Interviewer: A phenylalanine sits in a loop of this site, right beside an arginine. It belongs to an SgcJ/EcaC family oxidoreductase from Acinetobacter, possibly one domain of it.

The target sequence is: MAKATVPEQIPYLFQTAWNEHDIAGFASLFCKDASFVNRFGHYVKGIKEIVALHRPIHETIYRDSTLQNEIIELSPITDEVVIIHFWSRLTAGLAHPAGVHQVDTLILAVLCKQNGSWLIRALENVTLTNPRTGEAILRDN

The starting 74-residue minibinder is: MSLKQKFFKRAIKATKRAGESHRELVKFAKKNGLDEDESIGALLMVMKHAIHDSLQVLKRKKRKVKEKEEKENS

A model of the two together, with the target as the first chain:
Amino acid sequence: MAKATVPEQIPYLFQTAWNEHDIAGFASLFCKDASFVNRFGHYVKGIKEIVALHRPIHETIYRDSTLQNEIIELSPITDEVVIIHFWSRLTAGLAHPAGVHQVDTLILAVLCKQNGSWLIRALENVTLTNPRTGEAILRDN
Amino acid sequence: MSLKQKFFKRAIKATKRAGESHRELVKFAKKNGLDEDESIGALLMVMKHAIHDSLQVLKRKKRKVKEKEEKENS
Repeated sequence: MAKATVPEQIPYLFQTAWNEHDIAGFASLFCKDASFVNRFGHYVKGIKEIVALHRPIHETIYRDSTLQNEIIELSPITDEVVIIHFWSRLTAGLAHPAGVHQVDTLILAVLCKQNGSWLIRALENVTLTNPRTGEAILRDN
Repeated sequence: MSLKQKFFKRAIKATKRAGESHRELVKFAKKNGLDEDESIGALLMVMKHAIHDSLQVLKRKKRKVKEKEEKENS
């Protein structure tokens, strides 16, 4: 798995690992003790738990899914710590019981430099939602 | 209301009921420590994705059918 030498590579590497359904490559993007919050608010910590959160859906309903990510902003905090915000569009395929559809989310990730590489220390994933109705919406472009 | 609109209305109601049943199953699993079992945890998680996403897609499809039929009647 390619390593991120600059922090803005992380959304792309995340997308690539997801689209290849490469769980080991996906896990390699995270710090050992990273926290992850999925779009349902399920909080986990550590590589083992992050893999447990993702492997079953990549083997079943998302095995033919893709992500398409777009950076919003990179916010340097220190030379070794960066916050990044990016849009993420999940396209589910025919493996999903709901059929082909999209889910738009906004991801905040805290990135840390370790041994010359950038890794995800914390990630939170928020579904774009109509605040009046609570329903999931798609981003207009 | 067209047959398509009636179908989506019924499908949304059925999917909401499935969501309620799934929440009760999750409560049972947590109360008894079963959610920590890898196989059971994975099943509960996949069910959550399937039910939630199906509800959102059904709501979108119902809205699109209603909008299309309103344009045809104007």

How do they meet?

Designer: The binder's second helix lies across the site. Its His49 and His52 touch that phenylalanine, target Phe40, while its Asp53 forms a salt bridge with target Arg39. One end of the binding stretch rests on target Leu53 and Pro56, and the other reaches the target loop around Ala136. All structures and binding effects here are computed predictions, not laboratory measurements. Each candidate is compared with the baseline, the best design up to that point.

Interviewer: What does Arg60Lys do in that second helix?

Designer: It is predicted to be harmful. Arg60 hydrogen-bonds to the backbone of target Gln102 and lies against target Leu138, whereas lysine loses the bond and only grazes the leucine. The charge is unchanged, so arginine's reach and broad hydrogen-bonding tip probably matter.

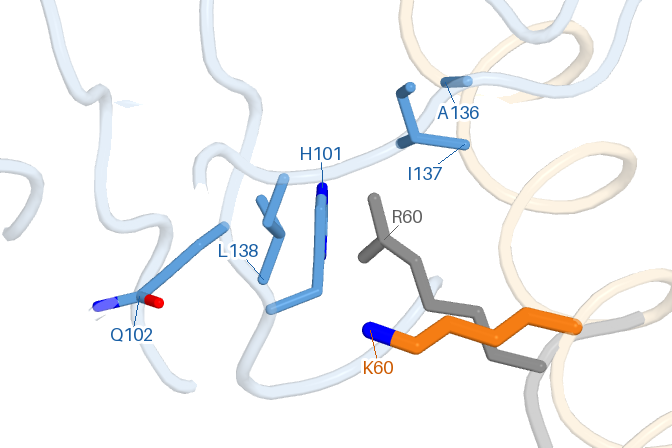
Arg60Lys near target Gln102 and Leu138, with the old side chain gray, the new one orange and target residues blue. Here and below, any dashes link polar atoms that lie close in one sampled model; a bond that most other predictions lack is treated as absent in the text.

Interviewer: And Ala42Val with Ala50Phe, in the same helix?

Designer: That pair is predicted to be very harmful. The alanines rest on target Pro56 and Pro97 respectively, and with the larger side chains the binder has no reliable placement. Crowding is plausible, though neither substitution can be singled out.

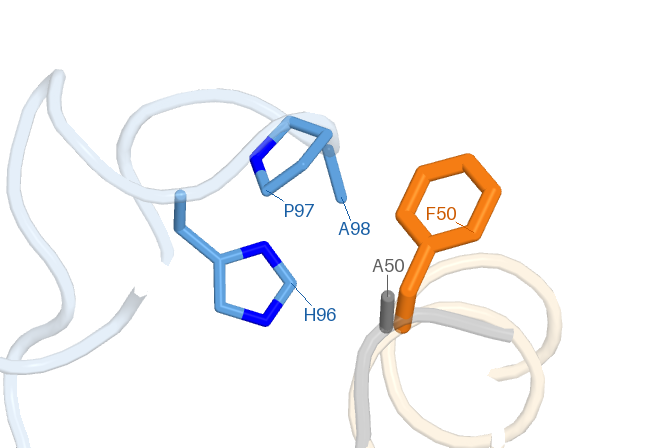
Ala50Phe beside target His96, Pro97 and Ala98.

Interviewer: What about His49Met, in the middle of the interface?

Designer: It is predicted to be very helpful, and becomes the baseline. Histidine touches target Phe40, Ile57, Ile61 and Tyr62, hydrogen-bonding to the tyrosine. Methionine keeps just Phe40 and Ile57, and binder Lys48 and Gln56 also lose some packing. Contacts alone don't explain the gain, but a flexible, nonpolar chain may suit these greasy surroundings better than a polar ring.

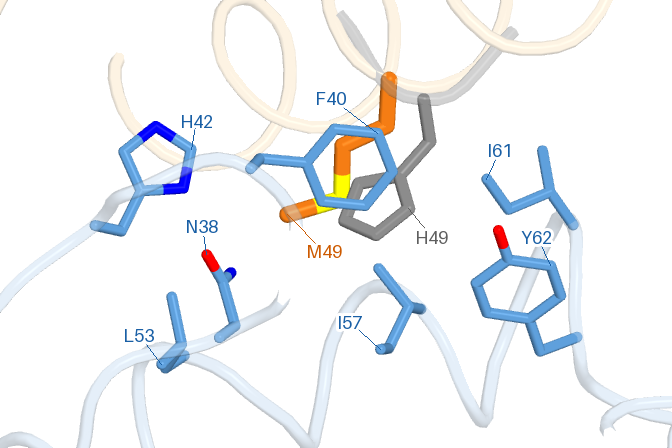
His49Met among target Phe40, Ile57, Ile61 and Tyr62.

Interviewer: Further along the helix, how do Ser54Ile and Lys59Leu fare?

Designer: Together they are predicted to be helpful, and both are carried forward. Serine only brushes target Pro97 and Ala98, while isoleucine settles against them. Leu59 touches target Glu135 as lysine did. Elsewhere, binder Met49 gains target His42, Asp53 gains Phe40 and Gln56 regains Ala136, while Ala50 eases off Pro97. Covering the nonpolar loop is an appealing explanation, but the credit belongs to the pair.

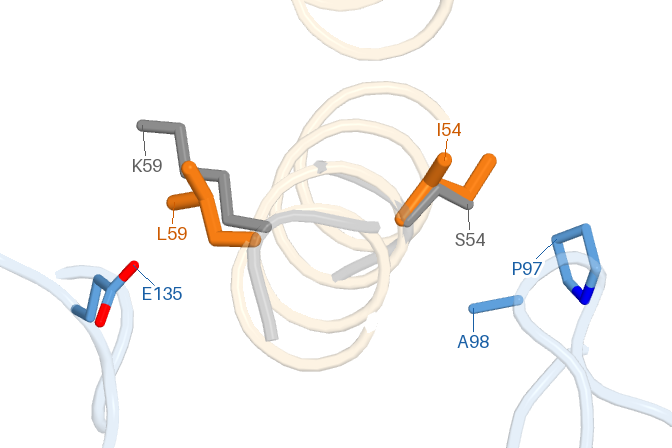
Ser54Ile and Lys59Leu with target Pro97, Ala98 and Glu135.

Interviewer: What happens with Met49Trp and Arg60Ile?

Designer: This candidate is predicted to be strongly harmful. Tryptophan keeps methionine's partners and adds target Leu53. Isoleucine gives up arginine's hold on target Gln102 and Leu138, merely skimming Glu135 and Ala136. That loss could contribute, as could tryptophan's bulk, and the extra contact does not rescue the pair.

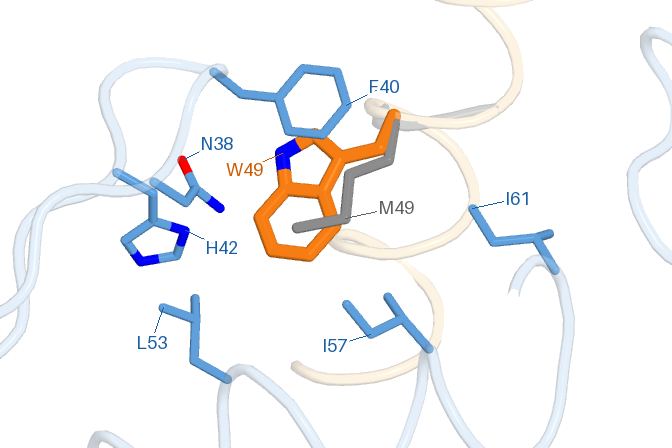
Met49Trp among target Phe40, His42, Leu53 and Ile57.

Interviewer: And Met49Arg alone?

Designer: It is predicted to be very harmful, leaving no dependable bound arrangement. Methionine nestles against target Phe40, His42 and Ile57. Arginine is also long and flexible, but it would probably bury a charge in a largely nonpolar pocket.

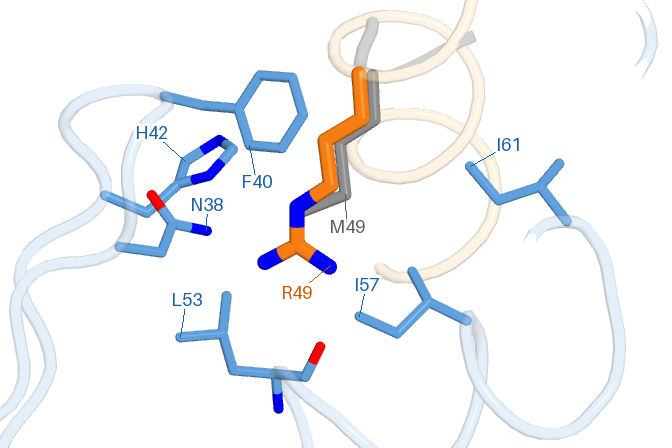
Met49Arg laid onto the earlier design's pose, near target Phe40, His42 and Ile57.

Interviewer: How about Glu38Lys, Ala42Val and Gln56Asn, all in the second helix?

Designer: The combination is predicted to be harmful. Position 38 has no lasting target contact either way. Val42 still touches target Pro56, but neighbouring binder Val46 no longer does. Asn56 stays against target Ala136 without glutamine's backbone hydrogen bond, perhaps because it is shorter. Either loss could matter.

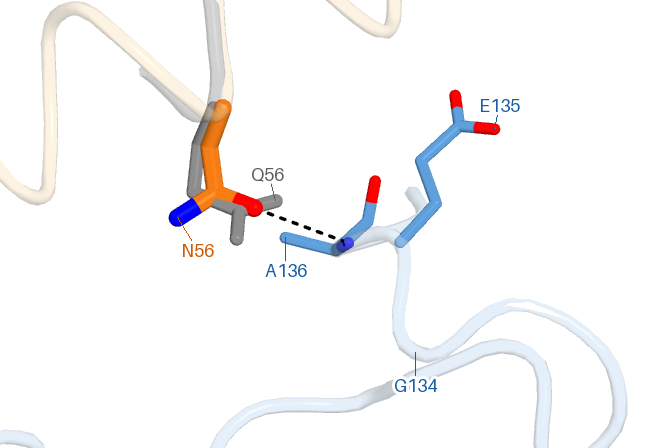
Gln56Asn beside target Gly134, Glu135 and Ala136.

Interviewer: What does Arg17Lys do in the first helix?

Designer: It is predicted to be harmless, with no real gain, so the baseline stays. Neither side chain engages the target steadily, and the charge is conserved. The swap that costs a hydrogen bond at position 60 has no such bond to lose here.

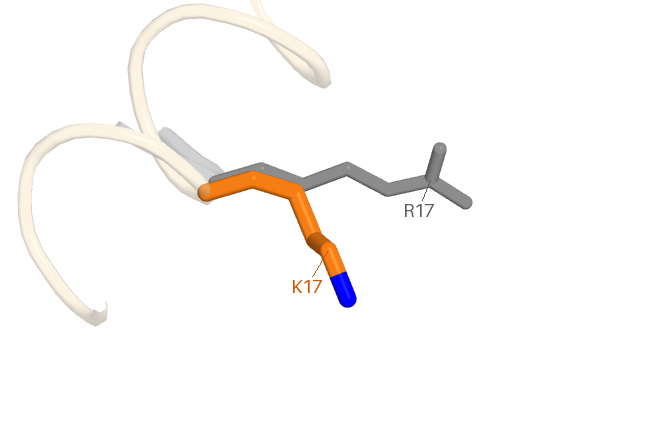
Arg17Lys, with no target residue close enough to draw.

Interviewer: Back in the second helix, what about Asp53Ser?

Designer: That substitution is predicted to be severely harmful. Aspartate pairs with target Arg39, hydrogen-bonds to Tyr62 and His96, and rests against Phe40 and His96. Serine makes only glancing contact with them, and binder Gln56 loses its packing on target Ala136. A short, neutral hydroxyl apparently cannot replace a carboxylate that ties several target loops together.

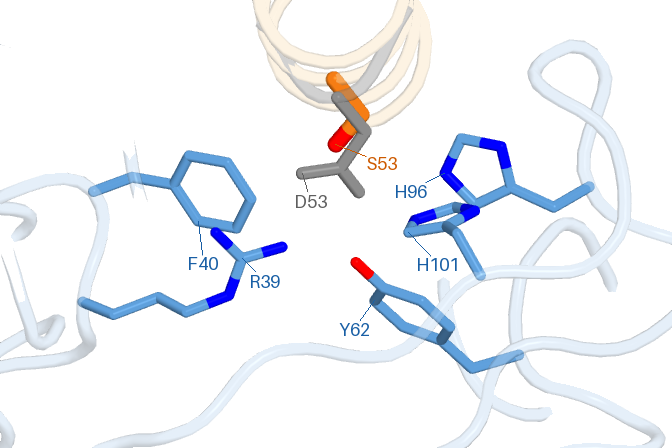
Asp53Ser among target Arg39, Phe40, Tyr62 and His96.

Interviewer: And Lys62Leu, further down that helix?

Designer: It is predicted to be harmless, about level with the baseline, and is not adopted. Neither residue holds on to the target. Binder Gln56 and Arg60 gain hydrogen bonds to the backbones of target Gly134 and Ala136 respectively, but those bring no clear benefit.

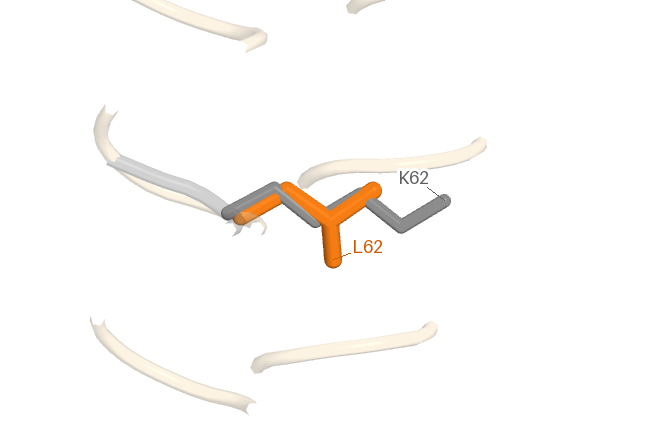
Lys62Leu, with no target residue near enough to show.

Interviewer: What comes of Ala42Phe, Val46Leu and Asp53Phe together?

Designer: They are predicted to be very harmful, and the binder finds no convincing position. Ala42 and Val46 both sit on target Pro56, where larger groups may not fit, and phenylalanine cannot reproduce aspartate's salt bridge or hydrogen bonds. Given the serine result, losing Asp53 is a likely contributor.

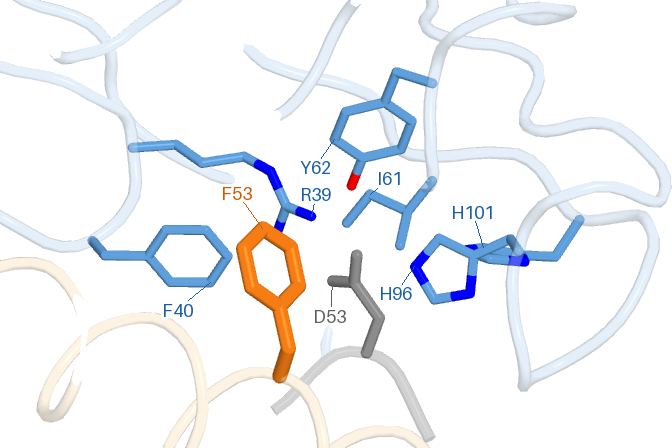
Asp53Phe near target Arg39, Tyr62 and His96.

Interviewer: How does Val46Met do by itself?

Designer: It is predicted to be strongly harmful. Methionine keeps valine's contact with target Pro56 and reaches Thr60 too. Meanwhile, binder Met49 gains target Ile61 and loses His42. I infer that the longer side chain disturbs how the helix sits, making the added reach a poor trade.

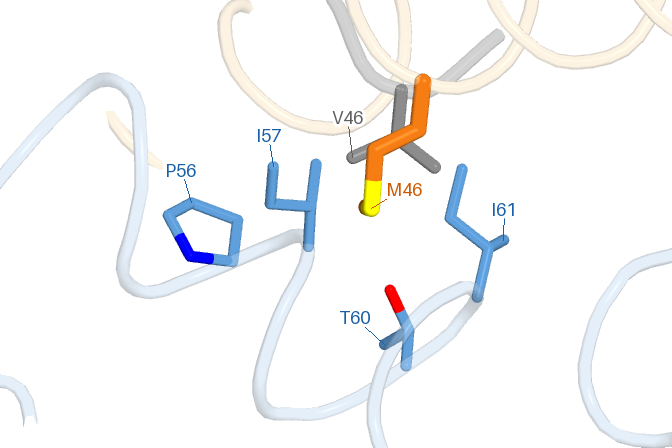
Val46Met beside target Pro56, Ile57, Thr60 and Ile61.

Interviewer: What about Ala50Gly with Arg63Tyr, both in the second helix?

Designer: This pair is predicted to be very harmful. Ala50 lightly touches target Ile61, His96 and Pro97, and glycine drops the proline. Tyrosine replaces Arg63's salt bridge to target Glu135 with a faint contact. Binder Met49, Asp53 and Arg60 also lose packing on target His42, Phe40 and Leu138 respectively. Glycine may loosen the helix, and the lost charge pair may matter too, but their effects cannot be separated.

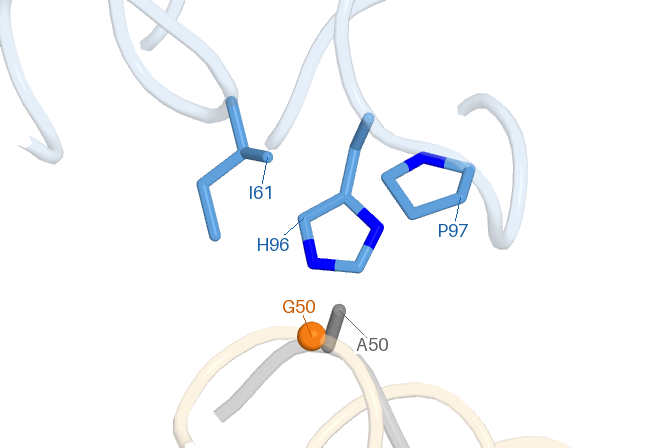
Ala50Gly near target Ile61, His96 and Pro97.

Interviewer: And Ile54Val with Gln56Gly?

Designer: Together they are predicted to be harmful. Valine still covers target Pro97 and Ala98, but glycine loses both the packing and the backbone hydrogen bond at target Ala136. That makes position 56 the likelier cause, although valine's smaller surface could play a part.

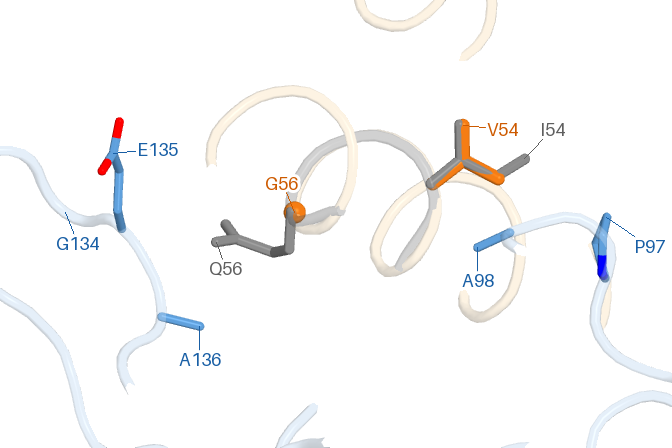
Ile54Val and Gln56Gly with target Pro97, Ala98 and Ala136.

Interviewer: What is the outcome for Ala42Val with Leu59Ile?

Designer: It is predicted to be very harmful. Both positions keep their partners, target Pro56 and Glu135, yet binder Val46 comes off Pro56, Met49 off His42 and Asp53 off Phe40. Both new side chains branch close to the backbone, which helices tend to disfavor and which may alter the fit. Every candidate with Val42 so far has fared worse, though always with other substitutions present.

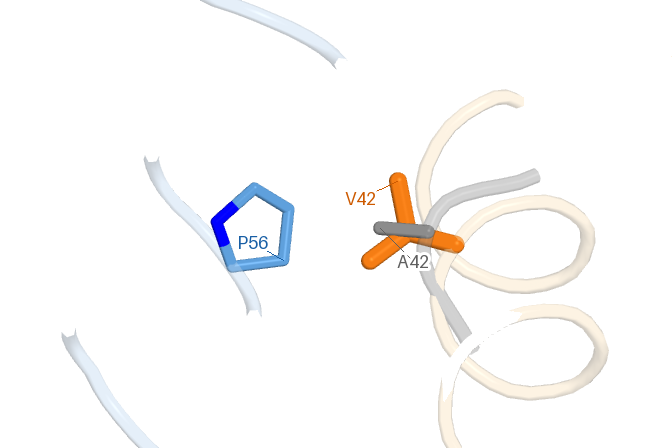
Ala42Val beside target Pro56.

Interviewer: How about Val46Met paired with Leu59Phe?

Designer: The pairing is predicted to be strongly harmful. Met46 again extends from target Pro56 to Thr60, and Phe59 touches Glu135 as leucine does. Binder Met49 loses target His42, and Asp53 loses Phe40. Since Val46Met alone carries a large predicted penalty, this says little about phenylalanine.

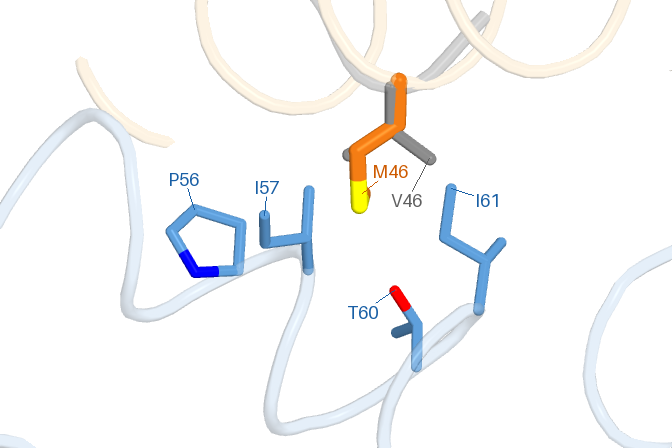
Val46Met near target Pro56 and Thr60.

Interviewer: What about Ala18Thr in the first helix, with Lys48Gly and Lys62Leu in the second?

Designer: These are predicted to be helpful, and all three enter the baseline. Positions 18 and 62 have no steady target contact before or after, and glycine removes lysine's slight touch on target Phe40 and His42. Binder Arg60 gains a hydrogen bond to the backbone of target Ala136, but that also appears with Lys62Leu alone, without benefit. The contacts leave this improvement unexplained.

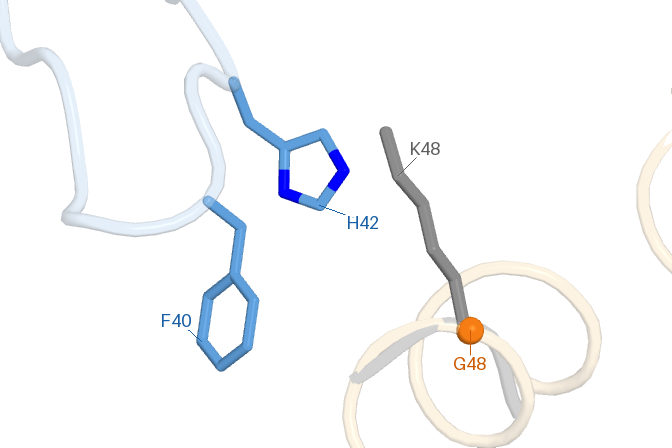
Lys48Gly near target Phe40 and His42.

Interviewer: And Ala50Val, His52Arg and Asp53Tyr?

Designer: That candidate is predicted to be very harmful, with no trustworthy binding arrangement. It enlarges Ala50 beside target Pro97, replaces the histidine resting on target Phe40, and removes the carboxylate paired with target Arg39. The result fits the other Asp53 replacements, though all three changes may contribute.

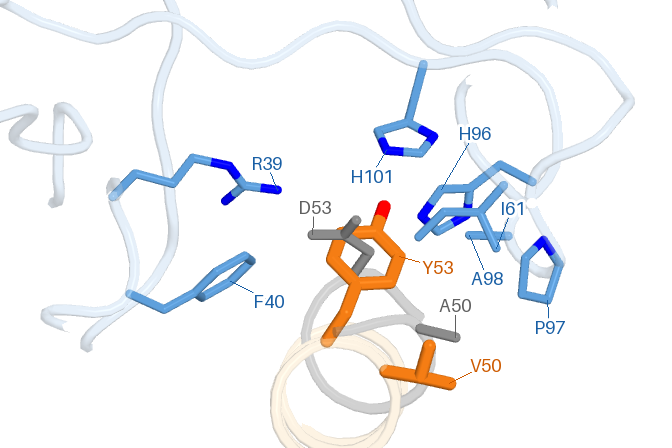
Asp53Tyr and Ala50Val near target Arg39, Phe40, His96 and Pro97.

Interviewer: Which design comes out best overall?

Designer: The one carrying Ala18Thr, Lys48Gly, His49Met, Ser54Ile, Lys59Leu and Lys62Leu. It is predicted to be far better than the start, with a confidently modelled interface.

Its sequence is: MSLKQKFFKRAIKATKRTGESHRELVKFAKKNGLDEDESIGALLMVMGMAIHDILQVLLRKLRKVKEKEEKENS

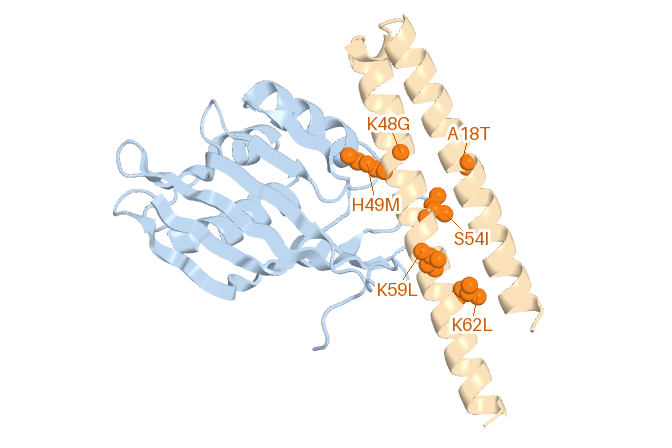
The whole final complex, with the target pale blue, the binder pale orange and side chains that differ from the start as orange spheres.

Interviewer: So what does this target want from a binder?

Designer: The predictions favor a helix with a nonpolar anchor next to a charged one. Binder Met49 supplies a flexible, uncharged chain against target Phe40, His42 and Ile57, while Asp53 supplies a carboxylate for target Arg39, Tyr62 and His96. Binder His52 also rests on Phe40.

On one side, they favor compact Ala42 and Val46 against target Pro56, with binder Met45 covering target Leu53 and Pro56. On the other, binder Ile54 and Val57 provide nonpolar cover around target Ala98. Beyond them come long polar side chains: Gln56 for the backbone of target Ala136, Arg60 for the backbones of Gln102 and Ala136, and Arg63 for Glu135.

The clearest things to avoid are arginine at binder position 49, losing the aspartate at 53, lengthening Val46 to methionine and trading Arg60 for lysine. Enlarging Ala42 or changing Ala50 also looks risky, though that evidence comes only from combined substitutions. Throughout, the predictions favor suitable chemistry and fit over simply touching more of the target.